# Varying a minibinder against a DUF3151 protein

The target is a DUF3151 domain-containing protein from Actinomycetota.

Target sequence: MNDSHEVSLSKNGPPETVLPPENSIAAESLKEALQKPEEQIRDAVAEVLINWPNDLMAWATLGDFGRDQIESYAAYRVGYHRGLDRLRQSGWKGSGFVLWENVENLGFLRSLEGLAKLSNEIGDIEESDRCYHFLKQLDPSYQK

Starting binder: MSSSSSSRRRRRRRRRRRRIRKLAKAFYKKFDAVFKELDEARKKAEESGKSVKELTKEFAKKLLKLFEEFIEELEEELSQ

In silico complex, binder last:
């Protein structure tokens, strides 16, 4: 007798994954970078990445402030791939939810959304469509 | 009549997209390998009490170099 635990595993639909929180010193450094004059933000964010190259929010932010569409695309692709690897390391099996309501997920989700937008802008429509479909799979409340 | 010209443009765009995806695939394979090396080196440094900060900066420079090379490759492909 021993198995009331089994009921809780199946009642809630697909499992939810929440990424580990980012380093709090990196998050503070990124906040400071974003308070700089507009023309200095890109380089300040790049400096955060020299110290904290695994910080997903900083990669997504570099995409937001990329020097052009190509740099933005590349930065979002880094945040996406590193975030996806970290998601899998956190137990995500390819079909679970990864929700925007959890701040821990935002570096990955913003990177994936940025990749979707920038893929379309550079003419890779198939990749853009894949990314938007993936965003909706990860969080059914997502709207472009 | 218009199908021949339209077909050639569609094939060129498809080949370009295929090349971009190939570049992206090659890039993240190299990028991921550097991160795996950093993770292993960081664990060893933590076990021995060595500074992780300087080690992280060394690997970050490698990642940024790969990132800049990827940007240059994309620029070349997209400027055609």
């Amino acid at each position: 007798m021993n198995d009331s635990h089994e009921v809780s595993l199946s009642k809630n639909g697909p499992p939810e994954t929440v990424l580990p929180p980012e380093n709090s010193i990196a998050a503070e450094s990124l906040k400071e970078a974003l308070q700089k004059p507009e023309e200095q933000i890109r380089d300040a964010v790049a400096e955060v990445l020299i110290n904290w190259p695994n910080d997903l929010m900083a990669w997504a932010t570099l995409g937001d402030f990329g020097r052009d569409q190509i740099e933005s695309y590349a930065a979002y692709r880094v945040g996406y791939h590193r975030g996806l690897d970290r998601l899998r390391q956190s137990g995500w099996k390819g079909s679970g939810f990864v929700l925007w309501e959890n701040v821990e997920n935002l570096g990955f989700l913003r990177s994936l959304e940025g990749l979707a937008k920038l893929s379309n802008e550079i003419g890779d429509i198939e990749e853009s469509d894949r990314c938007y479909h993936f965003l909706k799979q990860l969080d059914p409340s997502y709207q472009k | 009549m218009s199908s021949s010209s339209s077909s050639r443009r569609r094939r060129r765009r498809r080949r370009r997209r295929r090349r971009i995806r190939k570049l992206a695939k090659a890039f993240y394979k190299k990028f991921d390998a550097v991160f795996k090396e950093l993770d292993e080196a960081r664990k060893k440094a933590e076990e021995s009490g060595k500074s992780v900060k300087e080690l992280t900066k060394e690997f970050a420079k490698k990642l940024l170099k790969l990132f800049e090379e990827f940007i240059e490759e994309l620029e070349e492909e997209l400027s055609q």

All structures and binding changes here are computed predictions, unchecked by experiment.

## Arg17Lys/Phe67Ile/Leu78Met

Q: How does this variant compare with the parent, the best design so far?

A: Computed binding goes down sharply, and no reliable pose emerges. In the parent, binder Arg17 touches target Asp124, Leu78 meets target Ile70 and Ile122, and Phe67 nestles among target Trp59, Leu62, Glu71, Ala74, Ala75 and Val78. Losing that ring may matter, but no substitution is isolated.

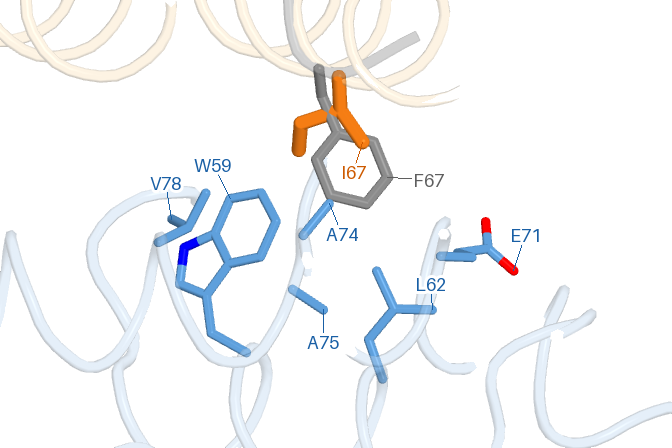
Phe67Ile near target Trp59, Leu62 and Val78, with the old side chain gray, the new one orange and target residues blue. In every panel, a dashed line is a polar contact in that particular model; the discussion ignores those that don't recur across predictions.

## Phe35Gln

Q: What does glutamine do at position 35, in the binder's first helix?

A: It is expected to hurt badly, leaving the pose uncertain. Phe35 lies against target Pro53, Asn54 and Arg82, and a polar amide probably covers this surface poorly.

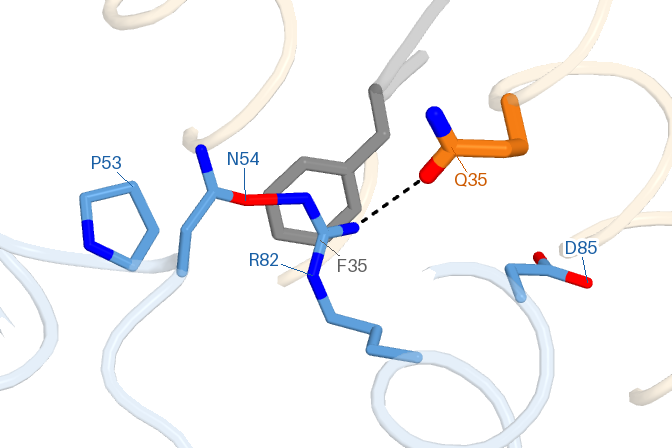
Phe35Gln with target Pro53, Asn54, Arg82 and Asp85.

## Phe35Met

Q: And methionine at the same position?

A: Computed binding goes up. Met35 gives up target Pro53 but keeps Asn54 and Arg82, while binder Tyr28 gains packing and a hydrogen bond with Arg82. A flexible, nonpolar chain may let these neighbours settle together. This variant becomes the parent.

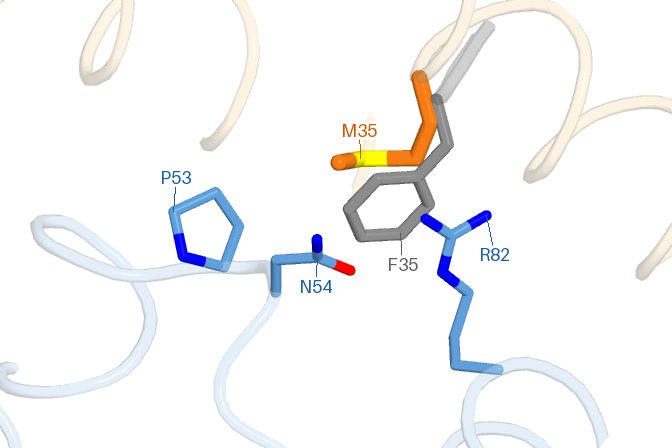
Phe35Met with target Pro53, Asn54 and Arg82.

## Ser2Tyr

Q: What follows from tyrosine in the binder's N-terminal loop?

A: The substitution is expected to hurt. Neither serine nor tyrosine touches the target consistently, so contacts offer no explanation. Ser2 stays.

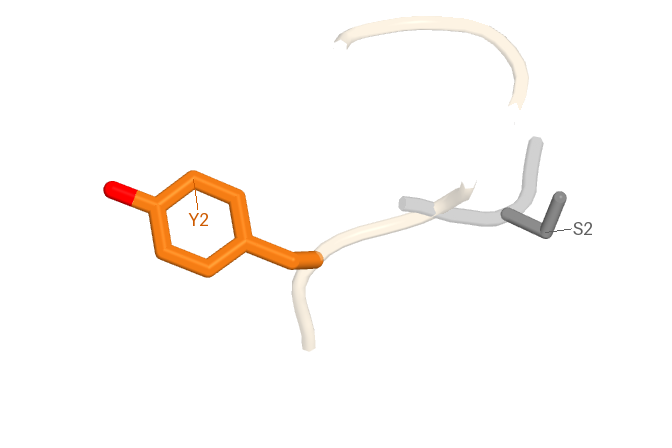
Ser2Tyr, with the old binder laid onto the new pose and no target residue close enough to draw.

## Tyr28Asp/Asp32Asn/Glu68Lys

Q: How does the binder respond to these charge changes?

A: Computed binding goes down steeply, with no dependable pose. Binder Tyr28 rests on target His81 and Arg82 and hydrogen-bonds to Arg82 and Asp85. Binder Asp32 and Glu68 form salt bridges with target Arg82 and Arg67, respectively. Removing the ring, neutralizing one acid or reversing the other could each contribute.

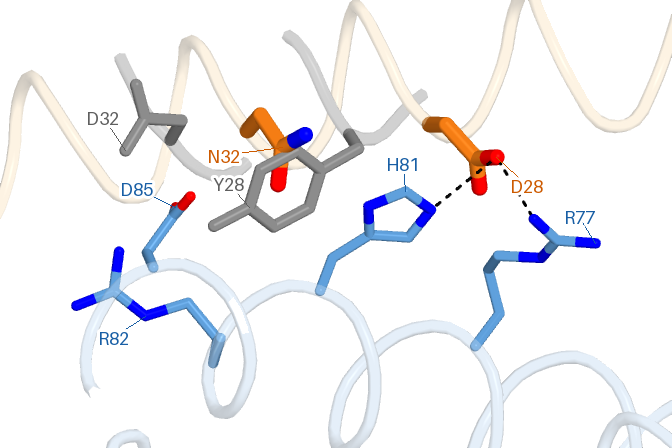
Tyr28Asp/Asp32Asn with target Arg77, His81, Arg82 and Asp85.

## Phe31His

Q: What happens with histidine at position 31, in the first helix?

A: It is expected to hurt greatly, and the binder cannot be placed with confidence. Phe31 packs against target Trp59, Val78 and Arg82. A smaller, more polar ring probably suits the greasy tryptophan and valine less well.

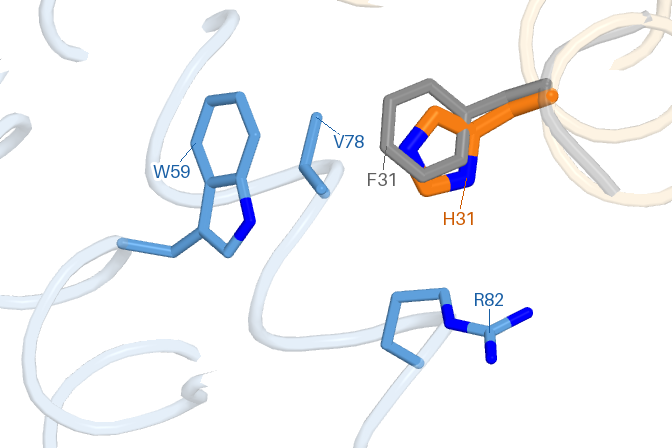
Phe31His laid onto the parent's pose, with target Trp59, Val78 and Arg82.

## Leu78Ser

Q: What does serine do near the end of the binder's second helix?

A: Computed binding goes far down, and the pose becomes unreliable. Leu78 spans target Ile70 and Ile122, a nonpolar patch that short, polar serine likely cannot cover.

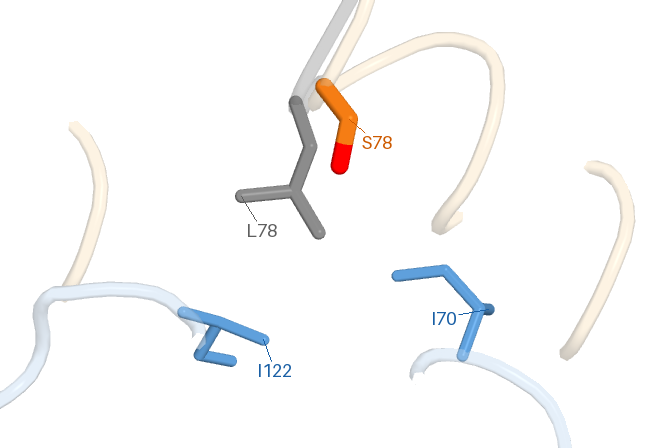
Leu78Ser with target Ile70 and Ile122.

## Phe67Val

Q: How does valine fare at position 67, in the second helix?

A: Expect it to hurt severely: no convincing pose is found. This time the change at Phe67 stands alone. Valine is hydrophobic too, but probably too short to fill the space among target Trp59, Leu62 and Val78, and it is less suited to a helix.

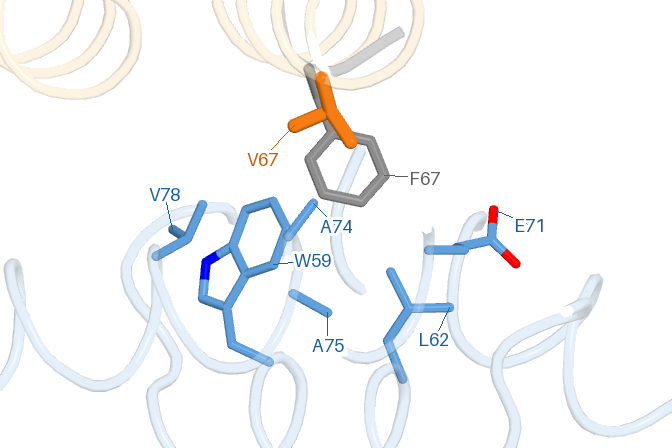
Phe67Val with target Trp59, Leu62, Glu71, Ala74, Ala75 and Val78.

## Leu64Gly

Q: What comes of removing the side chain at binder position 64?

A: Computed binding goes down heavily, without a trustworthy pose. Leu64 leans on target Ile50. Glycine offers nothing comparable to pack there and may also loosen the second helix.

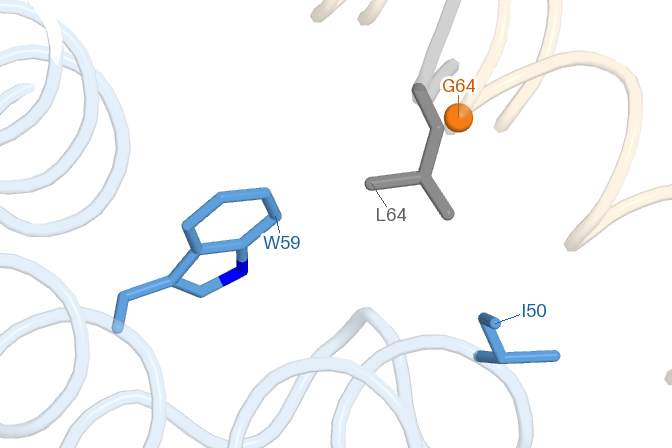
Leu64Gly with target Ile50 and Trp59.

## Tyr28Leu

Q: What is the effect of leucine at binder position 28?

A: It is expected to hurt a great deal, and the pose is left in doubt. Leucine lacks both the ring that lies on target His81 and Arg82 and the hydroxyl that bonds to Arg82 and Asp85. This variant cannot tell those losses apart.

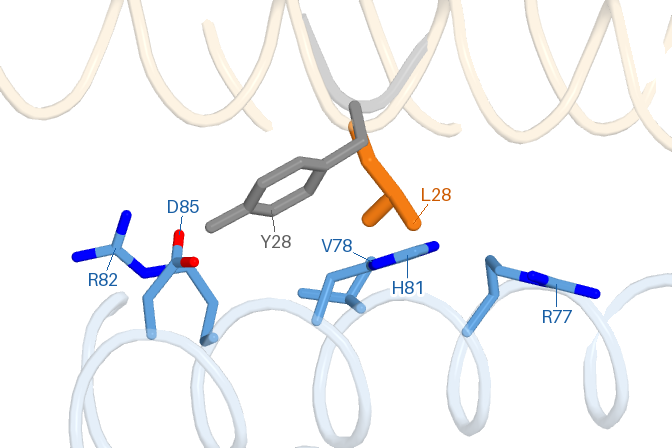
Tyr28Leu laid onto the parent's pose, with target Arg77, Val78, His81, Arg82 and Asp85.

## Ile20Met

Q: How does methionine compare with isoleucine at position 20, in the first helix?

A: Computed binding goes down sharply. Ile20 touches target Tyr73 and Ile122, whereas Met20 keeps only Ile122. The branched shape seems to fit between them better than a flexible chain.

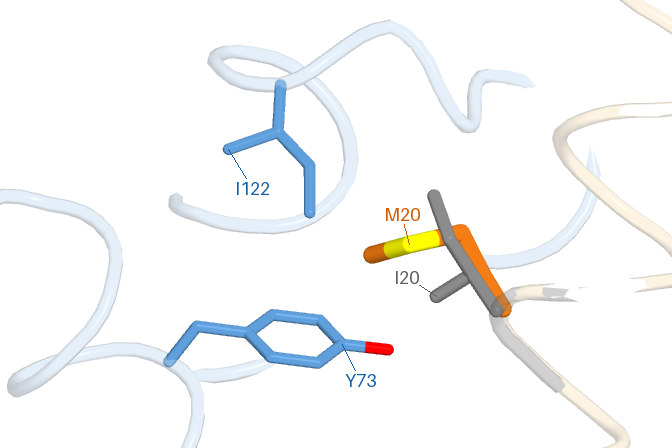
Ile20Met with target Tyr73 and Ile122.

## Phe67Leu/Glu68Arg/Phe70Arg

Q: What do these substitutions in the second helix do together?

A: They are expected to hurt badly, and no credible pose results. Binder position 67 loses its ring beside target Trp59, Glu68's salt bridge to target Arg67 becomes a potential repulsion, and a charge replaces Phe70, which covers target Ala74. Their separate effects are unknown.

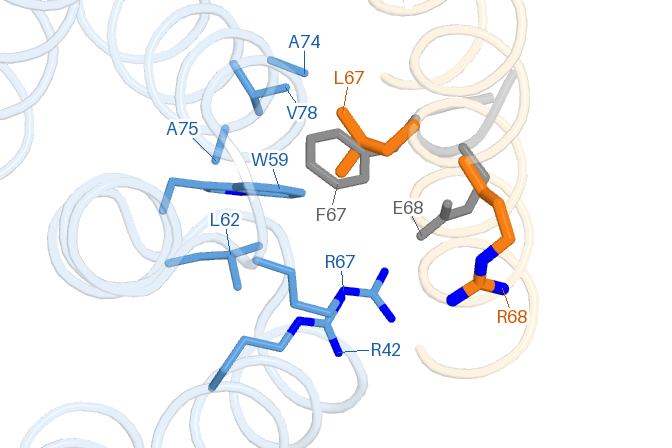
Phe67Leu/Glu68Arg with target residues including Arg42, Trp59, Leu62 and Arg67.

## Ala60Gly

Q: What does glycine do at position 60, in the second helix?

A: Computed binding goes up substantially. Ala60 packs against target Ile50 and Pro53, which Gly60 only grazes. Binder Tyr28 trades its hydrogen bond to target Arg82 for a bond and packing with Arg77, and binder Asp32 gains a hydrogen bond to target His81. Binder Arg21 loses its salt bridges to target Asp124 and Glu126.

Dropping the methyl group may let the binder reseat itself, though these mixed changes do not readily explain so large a gain. This variant is the new parent.

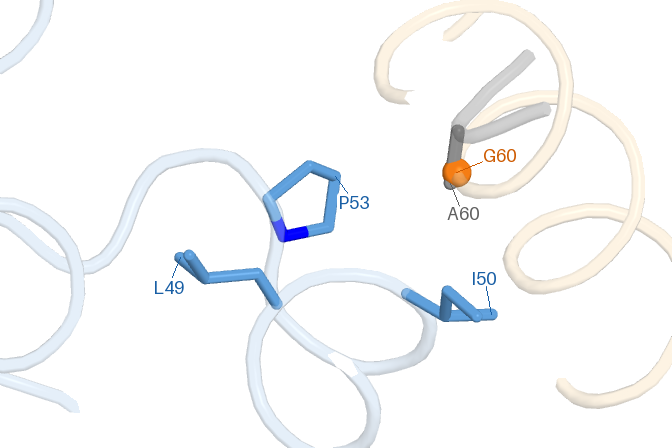
Ala60Gly with target Leu49, Ile50 and Pro53.

## Phe31Glu/Ile71Ser/Glu75Tyr

Q: How do these changes across both helices play out?

A: The combination is expected to hurt. Binder Glu31 forms a salt bridge with target Arg82 but loses the ring's packing on Trp59 and Val78. Binder Ser71 still touches target Glu71, and Tyr75 keeps target Ile70 while removing a like charge near Asp68. Lost hydrophobic packing may outweigh the better charge pairing, but no substitution can be singled out. The parent stays.

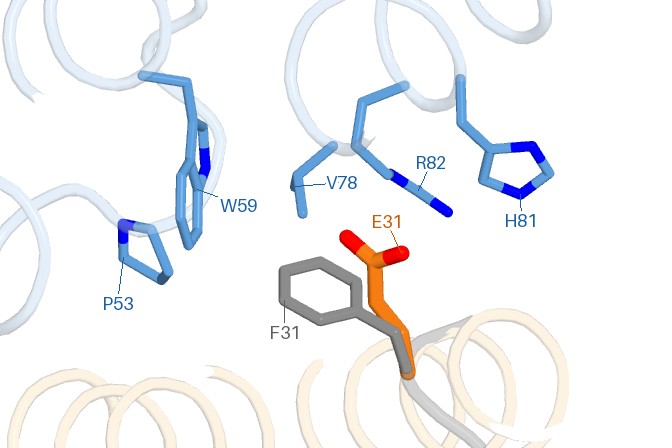
Phe31Glu with target Pro53, Trp59, Val78, His81 and Arg82.

## Ser2Tyr/Arg17Ala/Lys61Arg

Q: What happens when Ser2Tyr accompanies Arg17Ala and Lys61Arg?

A: Computed binding goes up. Binder Tyr2 again makes no lasting contact. Ala17 still touches target Asp124 but loses arginine's salt bridges to Asp124 and Glu126, while Arg61 rests on target Ile50 as lysine did.

Binder Arg21 regains its bridge to target Asp124, and binder Arg13 and Ile20 pick up target Gly123 and Ile122. Binder Tyr28 releases target Arg77, and Asp32 loses its bond to target His81. Thinning the binder's crowded arginines may help, but the credit cannot be divided. All three substitutions carry forward.

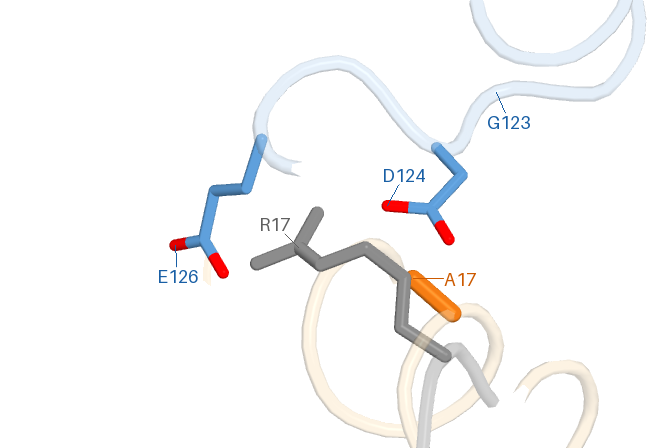
Arg17Ala with target Gly123, Asp124 and Glu126.

## Tyr28Phe

Q: What does removing the hydroxyl from binder Tyr28 do?

A: Computed binding stays about level. The hydrogen bonds to target Arg82 and Asp85 disappear, but Phe28 packs on target Arg77, Val78 and His81, and binder Asp32 bonds to His81. Set beside Tyr28Leu, this suggests that the ring matters more than the hydroxyl. The parent keeps Tyr28.

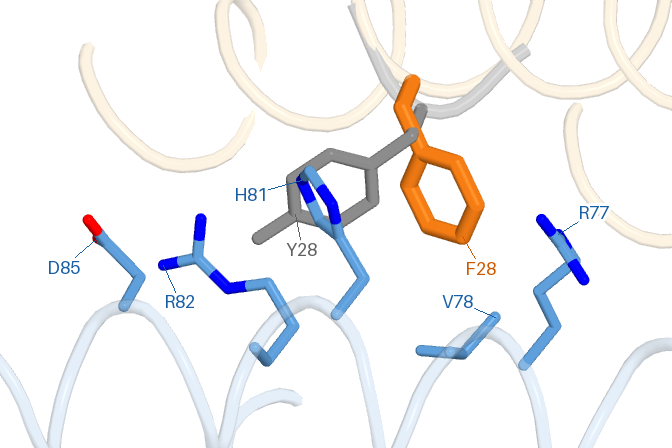
Tyr28Phe with target Arg77, Val78, His81, Arg82 and Asp85.

## The resulting design

The best design overall carries Ser2Tyr/Arg17Ala/Phe35Met/Ala60Gly/Lys61Arg. Its computed binding is far above that of the starting binder, and its interface is predicted with confidence.

Final sequence: MYSSSSSRRRRRRRRRARRIRKLAKAFYKKFDAVMKELDEARKKAEESGKSVKELTKEFGRKLLKLFEEFIEELEEELSQ

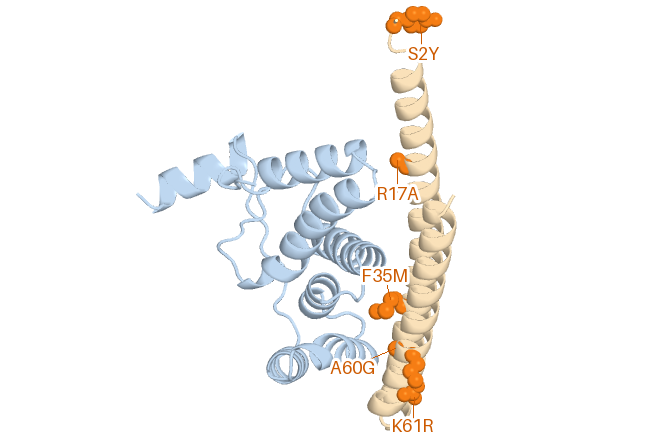
The whole final complex, with the target pale blue, the binder pale orange and side chains that differ from the start as orange spheres.

## What this target wants

The predictions favor an aromatic core on the binder: Phe67 among target Trp59, Leu62 and Val78, Phe31 against Trp59, Val78 and Arg82, and tyrosine or phenylalanine at position 28 beside target His81. Around it they favor branched hydrophobic side chains, with Ile20 on target Tyr73 and Ile122, Leu64 on Ile50, and Leu78 on Ile70 and Ile122.

Near the target's Pro53 loop, they prefer flexible, nonpolar methionine at binder position 35 and glycine at 60. Salt bridges link binder Arg21 to target Asp124 and Glu126, Asp32 to Arg82, and Glu68 to Arg42 and Arg67, although none of these binder residues is tested alone.

The predictions argue against shrinking the core rings, putting polar side chains at binder positions 31, 35 or 78, and swapping Ile20 for methionine. Glycine's benefit is specific to its site: it is expected to help greatly at position 60 and to hurt greatly one helical turn away, at 64.